Client: The target is a DUF7673 family protein from Comamonadaceae: MRPWHPTAEQLDALAKLWQLGQGDSSGEKAAAKLLLGLYNGRRFPFDLTDLRLLDEANLARALLVLEMDARPRQEVHELLGMIFQHPRGHFGDEFEWRAYELRLKGRTKKAFLPERARLCPVERV

The starting nanobody, numbered sequentially, is: EVQLVESGGGVVQPGGSLRLSCVASRISFRLFIGAWYRQTPGNQRDWLATIYGGGITQYADSVKGRFTVSRDNAKNTVYLQMNSLRPEDTALYYCRDTLRDYWGQGTLVTVSS

The predicted pose of the binder on its target:
């Protein structure tokens, strides 16, 4: 295992892509699908051509997050839980709920309640 | 909308200490990712430190070991403890909500004898 520490810029990019990915536009869904691919690429394969849907700033963020996660010490859902102080320490249920909303292959591991969405930031900037 | 108010700036001698505060209002505690920047005349704002809702901190190399960022979640407040201050630390210090890109008004720190 290779030691690695996310930079401030990489953590910022992850947080912003997560927030972007809570929206309904094609670019917003592309950000969500990218992060789902990093969360579980076998269940949620990511179409690389969806990167074309991101504006310049968010493409730069996507590239930072890809670099960050290429040799990870922690998973993106764990990093998000630490970034936003999730009560259970990770965003696993939030990722599963988002995959369900987007009707992606795989199944939500647990029944998802709307209250869980309110425990995690779902805010567009 | 987020409102950020910095305080705690002032004049100190070299080697002295100050604690800056940034009160963030109109945001839930978990959504605030606080960062400190500083700016001298004619220059861009320099990033110093970031603190996340879960308490992860990151520092610019120029201030590691001298500055500590912390947060008080009950008060929606982020602090910057500045120790071993040097004349080159003289600047206007800003608090930023990194997620929403809001900035405070700044608080002036002057380090001189």
């Amino acid at each position: 295992m290779r030691p690695w520490h996310p930079t401030a810029e990489q953590l910022d990019a992850l947080a912003k892509l997560w927030q972007l990915g809570q929206g309904d536009s094609s670019g917003e869904k592309a950000a969500a699908k990218l992060l789902l691919g990093l969360y579980n690429g076998r269940r949620f394969p990511f179409d690389l051509t969806d990167l074309r849907l991101l504006d310049e700033a968010n493409l730069a963020r996507a590239l930072l997050v890809l670099e960050m996660d290429a040799r990870p010490r922690q998973e993106v859902h764990e990093l998000l839980g630490m970034i936003f102080q999730h009560p259970r320490g990770h965003f696993g249920d939030e990722f599963e709920w988002r995959a369900y909303e987007l009707r992606l292959k795989g199944r939500t591991k647990k029944a998802f309640l709307p209250e869980r969405a309110r425990l995690c930031p779902v805010e567009r900037v | 909308e987020v409102q950020l108010v910095e305080s705690g700036g002032g004049v100190v001698q070299p080697g002295g200490s100050l604690r800056l505060s940034c009160v963030a209002s109109r945001i839930s505690f978990r959504l605030f990712i606080g960062a400190w920047y500083r700016q001298t005349p004619g220059n861009q704002r320099d990033w110093l430190a970031t603190i996340y809702g879960g308490g992860i901190t990151q520092y610019a190399d120029s201030v590691k070991g001298r500055f500590t960022v912390s947060r008080d979640n009950a008060k929606n407040t982020v602090y910057l403890q500045m120790n071993s201050l040097r004349p080159e630390d003289t600047a206007l210090y800003y608090c930023r909500d990194t997620l929403r890109d809001y900035w405070g008004q700044g608080t002036l720190v002057t380090v001189s004898s």

Consultant: Every structure and effect on binding here is a computed prediction, presumably a reasonable guess, and none is measured.

Client: What does L99G do in the first trial?

Consultant: It is predicted to destabilize the complex, leaving no reliable binding pose. Leu99, in the binder's CDR3, rests against target Gln19 and Phe84. Glycine removes that nonpolar side chain and makes the loop more flexible, and either could be costly.

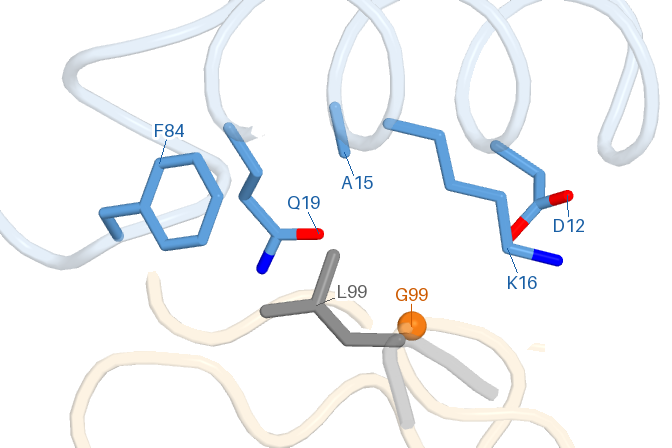
L99G near target Lys16, Gln19 and Phe84, with the old side chain gray, the new one orange and target residues blue. These views use one predicted model apiece and draw its polar contacts as dashes; only those that persist from model to model count as bonds in the text.

Client: How about G54R/L99V?

Consultant: This pair is also predicted to destabilize the complex, and the pose is uncertain. The binder's Gly54, in CDR2, makes a backbone-to-backbone hydrogen bond with target Met82, which may depend on a shape glycine adopts easily. At 99, valine may be too short to reach target Phe84. Either edit could be responsible.

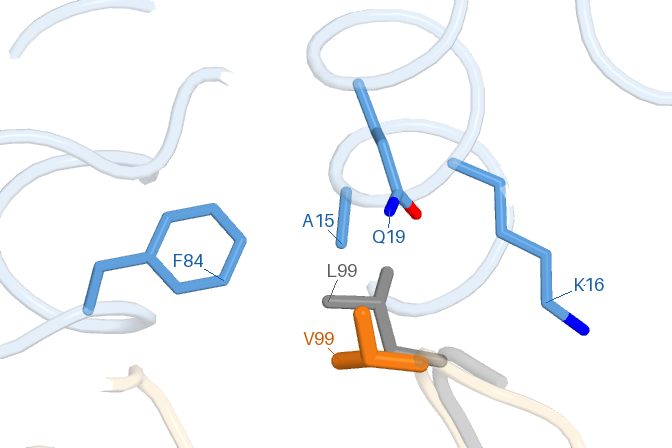
L99V overlaid on the earlier pose, near target Gln19 and Phe84.

Client: And L31R/G54D?

Consultant: The prediction is a less stable complex with no dependable pose. Leu31, in the binder's CDR1, only grazes target Pro121 and Glu123. Arginine could in principle pair with that glutamate, but it arrives with another replacement of Gly54, so its own effect is unknown.

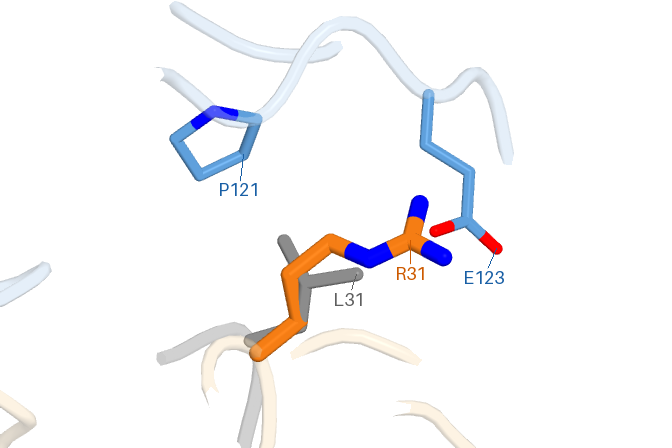
L31R overlaid on the earlier pose, near target Pro121 and Glu123.

Client: What comes of Y52F/G54Y?

Consultant: Together they are predicted to destabilize the complex, and the binder cannot be placed with confidence. Its Tyr52, in CDR2, lies against Leu11 and Ile83 on the target's helices. Phenylalanine keeps the ring but drops the hydroxyl, while tyrosine at 54 adds bulk beside the backbone bond to target Met82.

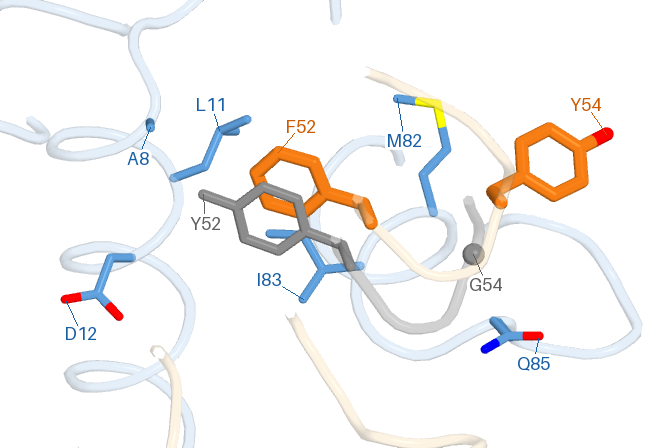
Y52F/G54Y near target Leu11, Met82 and Ile83.

Client: What about Y52Q alone?

Consultant: A destabilized complex is predicted, again without a trustworthy pose. Glutamine is polar and flexible, so it probably covers the target's hydrophobic Leu11 and Ile83 less well than a flat ring. As a single edit, it shows that position 52 matters.

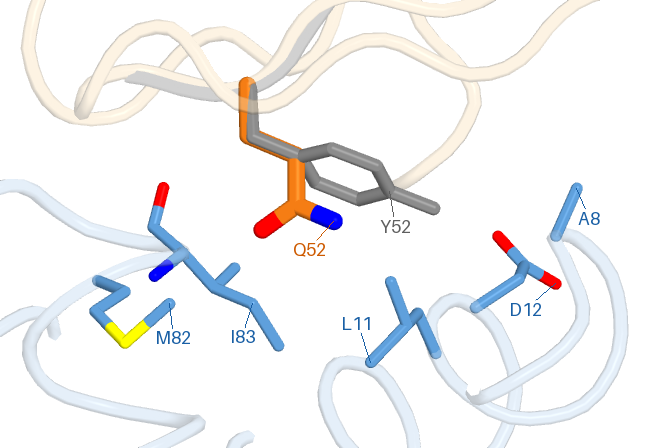
Y52Q overlaid on the earlier pose, near target Leu11 and Ile83.

Client: How does G53T/G54N fare?

Consultant: It is predicted to destabilize the complex, with no clear pose emerging. The binder's Gly53 and Gly54 form backbone hydrogen bonds with target Ile83 and Met82, respectively. Side chains here may crowd that close approach or change the loop's shape.

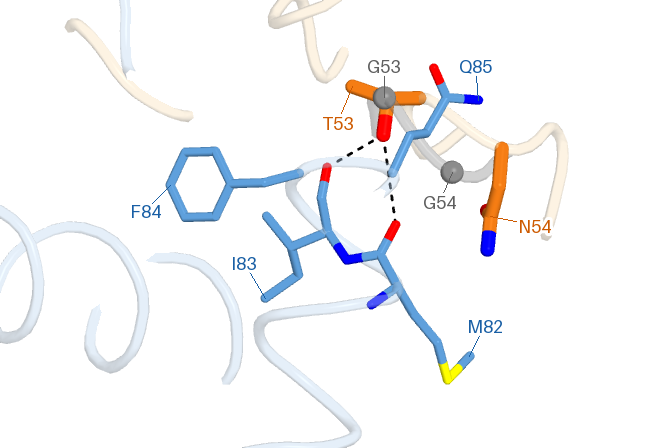
G53T/G54N near target Met82, Ile83 and Phe84.

Client: Suppose the edits are F29W/Y52F.

Consultant: Then the complex is predicted to lose stability, and its arrangement is in doubt. Phe29, in the binder's CDR1, has no consistent target contact, so tryptophan might disturb the loop itself. The missing hydroxyl at 52 is another possible cause.

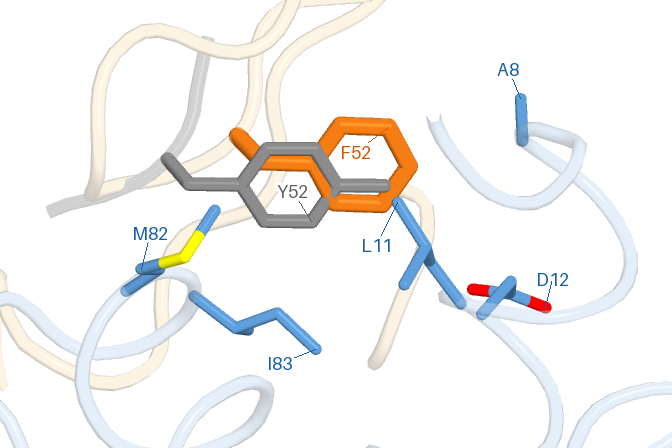
Y52F near target Ala8, Leu11, Asp12 and Ile83.

Client: And Y52F/T98I?

Consultant: These too are predicted to destabilize the complex, with the pose unresolved. Thr98, in the binder's CDR3, just brushes target Asp12 and Lys16. Those charged residues seem poor neighbors for a hydrophobic isoleucine, but its effect cannot be separated from that of Y52F.

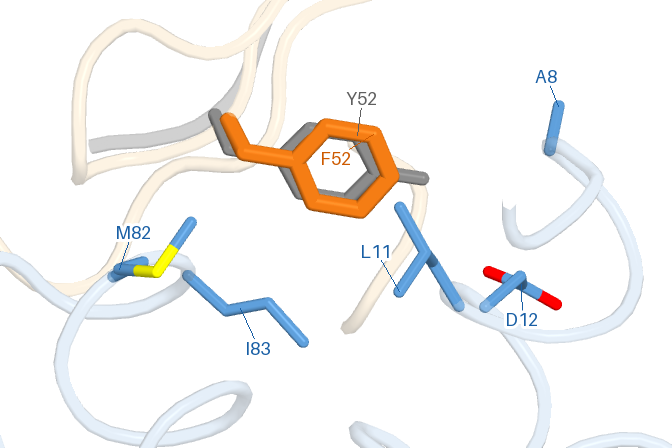
Y52F overlaid on the earlier pose, near target Leu11, Asp12 and Ile83.

Client: What happens with R30T/Y52F?

Consultant: Predicted stability falls, and no convincing pose remains. Arg30, in the binder's CDR1, hydrogen-bonds to the backbone of target Phe84, and threonine probably cannot reach as far. Every variant with Y52F has fared worse, which suggests the hydroxyl matters, although each carries a second edit.

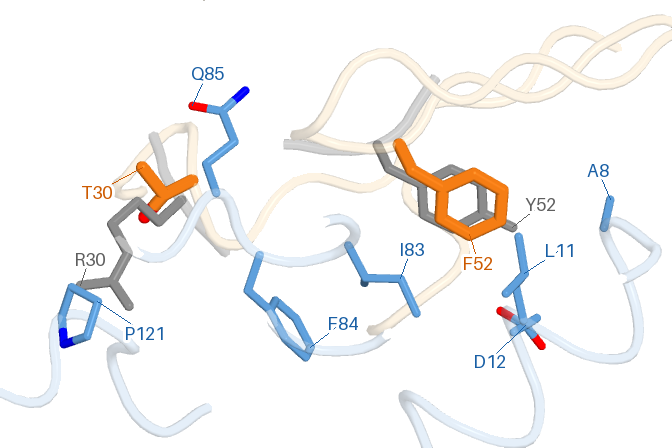
R30T/Y52F near target Leu11, Ile83 and Phe84.

Client: What is the effect of L31D/G53M?

Consultant: The combination is predicted to destabilize the complex and gives no reliable placement. Aspartate at binder position 31 would bring a negative charge near target Glu123, while methionine at 53 could obstruct the backbone bond to target Ile83. Both explanations are plausible.

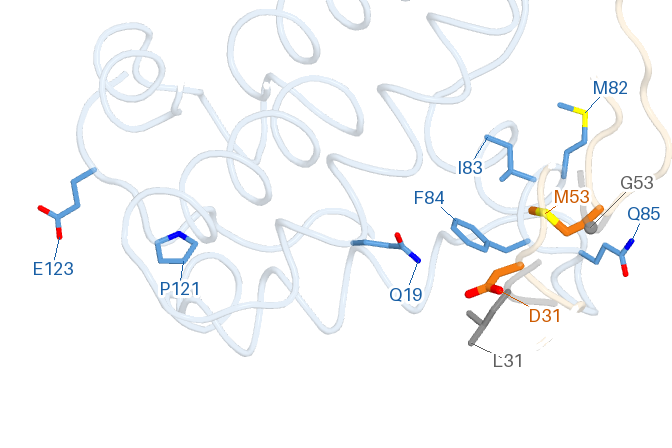
L31D/G53M near target Ile83, Phe84, Pro121 and Glu123.

Client: How does I56T/L99V turn out?

Consultant: The complex is predicted to be destabilized, its pose uncertain. Ile56, in the binder's CDR2, sits against target Met82. Threonine makes that position smaller and more polar, and valine shortens 99, so two hydrophobic contacts may be weakened at once.

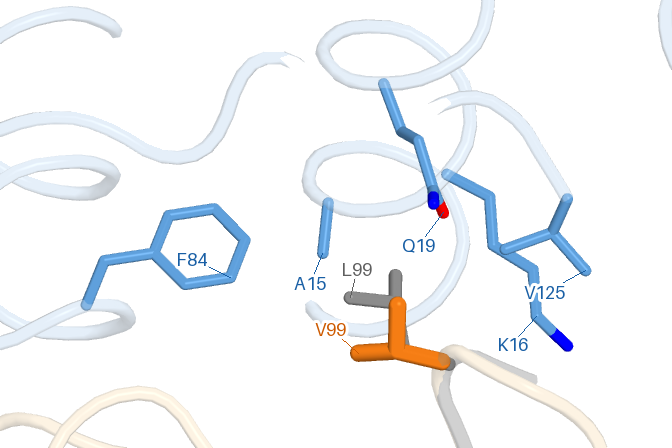
L99V overlaid on the earlier pose, near target Ala15, Gln19 and Phe84.

Client: And L99G/R100K?

Consultant: Destabilization is predicted, with no credible pose. Arg100, in the binder's CDR3, forms a salt bridge with target Glu123 and touches Val125. Lysine preserves the charge, but L99G is damaging enough alone that this says little about lysine. The starting sequence remains the best design so far.

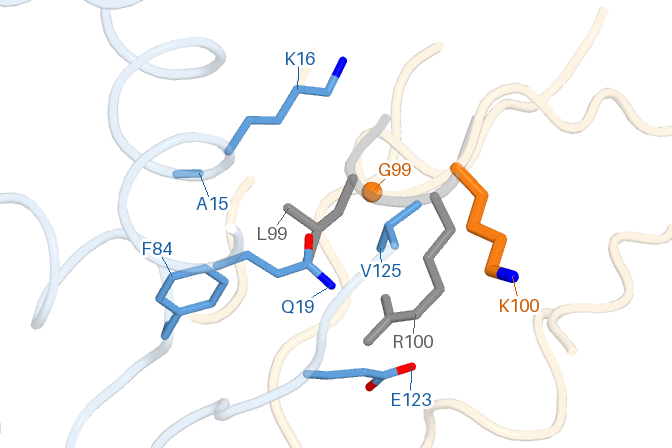
L99G/R100K overlaid on the earlier pose, near target Phe84, Glu123 and Val125.

Client: What does I56L do?

Consultant: It is predicted to stabilize the complex, and this becomes the best design so far. Like isoleucine, leucine at binder position 56 lies against target Met82. Its different branching may fit more comfortably, but the contacts don't explain the gain, and the binder's Arg30 even loses its hydrogen bond to target Phe84.

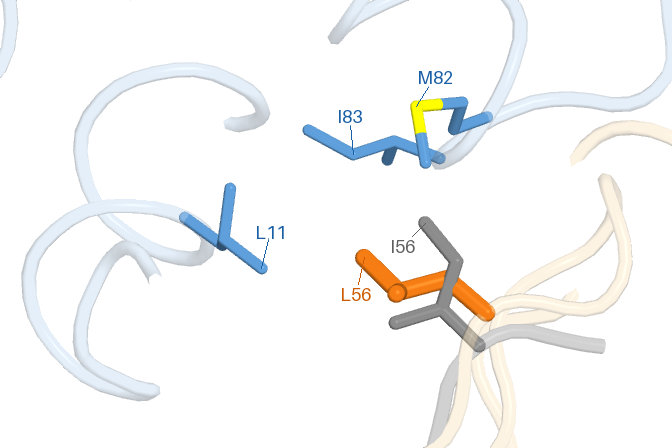
I56L near target Leu11, Met82 and Ile83.

Client: What if R100F is added to that?

Consultant: It is predicted to destabilize the complex, so the I56L design stays ahead. The binder gives up its salt bridge to target Glu123, and the new ring only skims target Gln19 and Glu123. There seems to be too little packing to repay the lost charge pair.

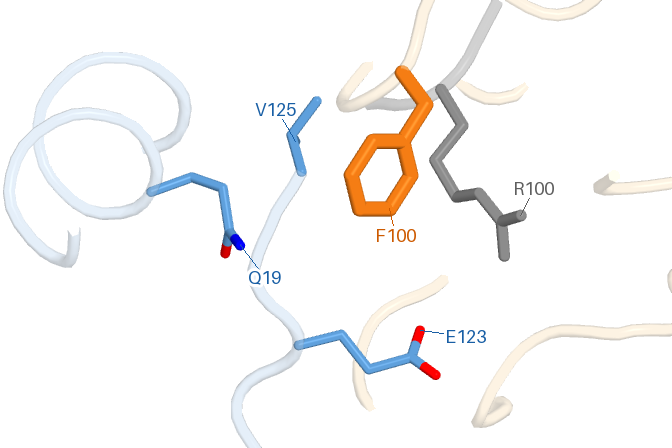
R100F near target Gln19, Glu123 and Val125.

Client: And Q58A/R100F, also on the I56L design?

Consultant: This pair is predicted to stabilize the complex, and both edits are carried forward. Gln58, in the binder's CDR2, hydrogen-bonds to the backbone of target Pro6 and Ala8. Alanine loses those bonds but still touches Ala8. The binder's Phe100 now settles against target Gln19 and Val125, its Tyr52 gains hydrogen bonds to target Asp12 and the Ala8 backbone, and its Thr98 meets Asp12.

Since R100F alone fares worse, Q58A appears to make the difference, perhaps by letting the binder sit closer to the helix. Q58A is not tried by itself, so whether phenylalanine contributes is unknown.

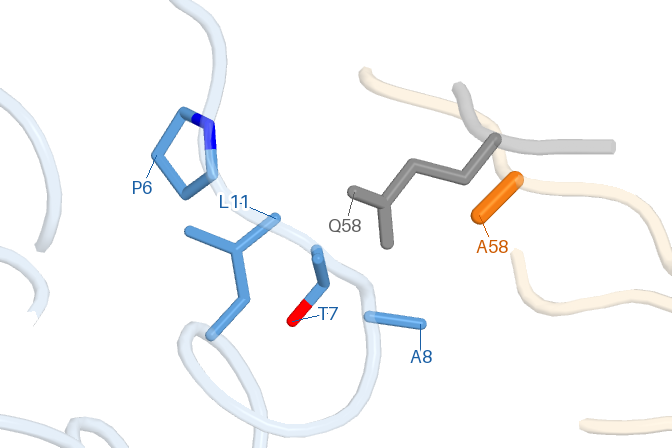
Q58A near target Pro6, Ala8 and Leu11.

Client: What does S28D/T98S do to the best design so far?

Consultant: A more stable complex is predicted, and both edits stay. The binder's Ser28, in CDR1, has a hydrogen bond to target Glu123 by this stage, whereas aspartate makes no lasting contact. Serine at 98 loses threonine's packing against target Asp12 but keeps the backbone hydrogen bond to Lys16.

The gains are at target Gln85, which now hydrogen-bonds with the backbone of binder Phe29 and Arg30 and touches framework Asn73. Repulsion between Asp28 and target Glu123 might shift CDR1 that way, but neither edit is isolated.

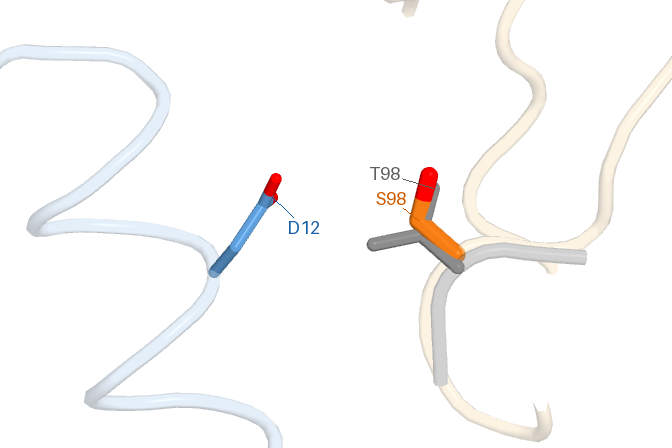
T98S beside target Asp12.

Client: And L31F/L56I on top of that?

Consultant: They are predicted to stabilize the complex, and both are kept. The binder's Leu31 now lies against target Phe84, and phenylalanine extends that contact to Leu119, Cys120 and Pro121, probably because a larger ring covers more of this nonpolar loop surface. The restored Ile56 touches target Leu11 as well as Met82. The two edits cannot be credited separately.

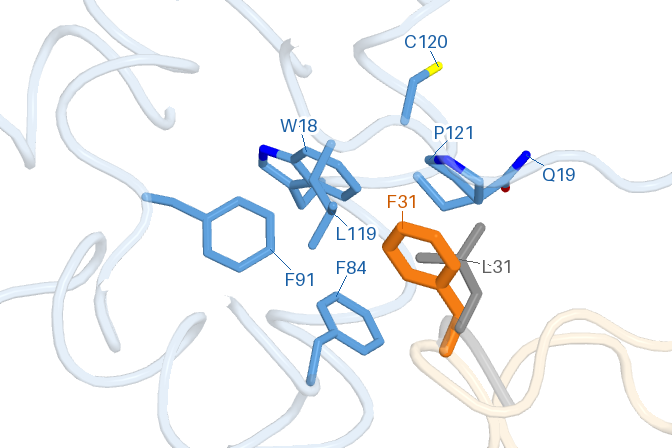
L31F near target Phe84, Leu119, Cys120 and Pro121.

Client: Which design is best overall?

Consultant: That last one, which differs from the start by S28D/L31F/Q58A/T98S/R100F. Its complex is predicted to be far more stable, and the interface is modelled with confidence.

Its sequence is: EVQLVESGGGVVQPGGSLRLSCVASRIDFRFFIGAWYRQTPGNQRDWLATIYGGGITAYADSVKGRFTVSRDNAKNTVYLQMNSLRPEDTALYYCRDSLFDYWGQGTLVTVSS

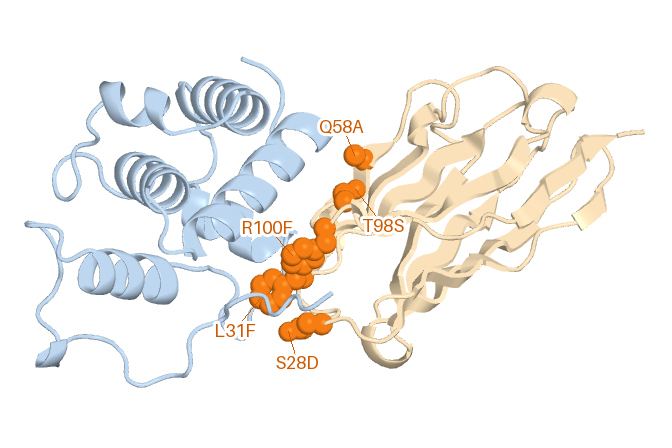
The final complex, with the target pale blue, the binder pale orange and side chains that differ from the start as orange spheres.

Client: So what does this target want from a binder?

Consultant: The predictions favor hydrophobic cover around target Leu11, Met82, Ile83 and Phe84. The binder supplies it with isoleucine at 33, tyrosine at 52, isoleucine or leucine at 56 and leucine at 99, while an aromatic ring at 31 reaches on to target Leu119 through Pro121.

Polar contacts surround that core. The binder's Tyr52 hydroxyl engages target Ala8 and Asp12, its Gly53 and Gly54 pair with the backbone of target Ile83 and Met82, and its CDR1 backbone bonds to target Gln85. Target Lys16 meets the binder's backbone at 98 and 99 and forms a salt bridge with binder Asp101. Small residues at 58 and 98 suit the best design.

The predictions argue against shrinking Leu99 or replacing Tyr52, and against trading Arg100 for phenylalanine while Gln58 remains. They also favor keeping both CDR2 glycines, although these are only ever changed in paired edits.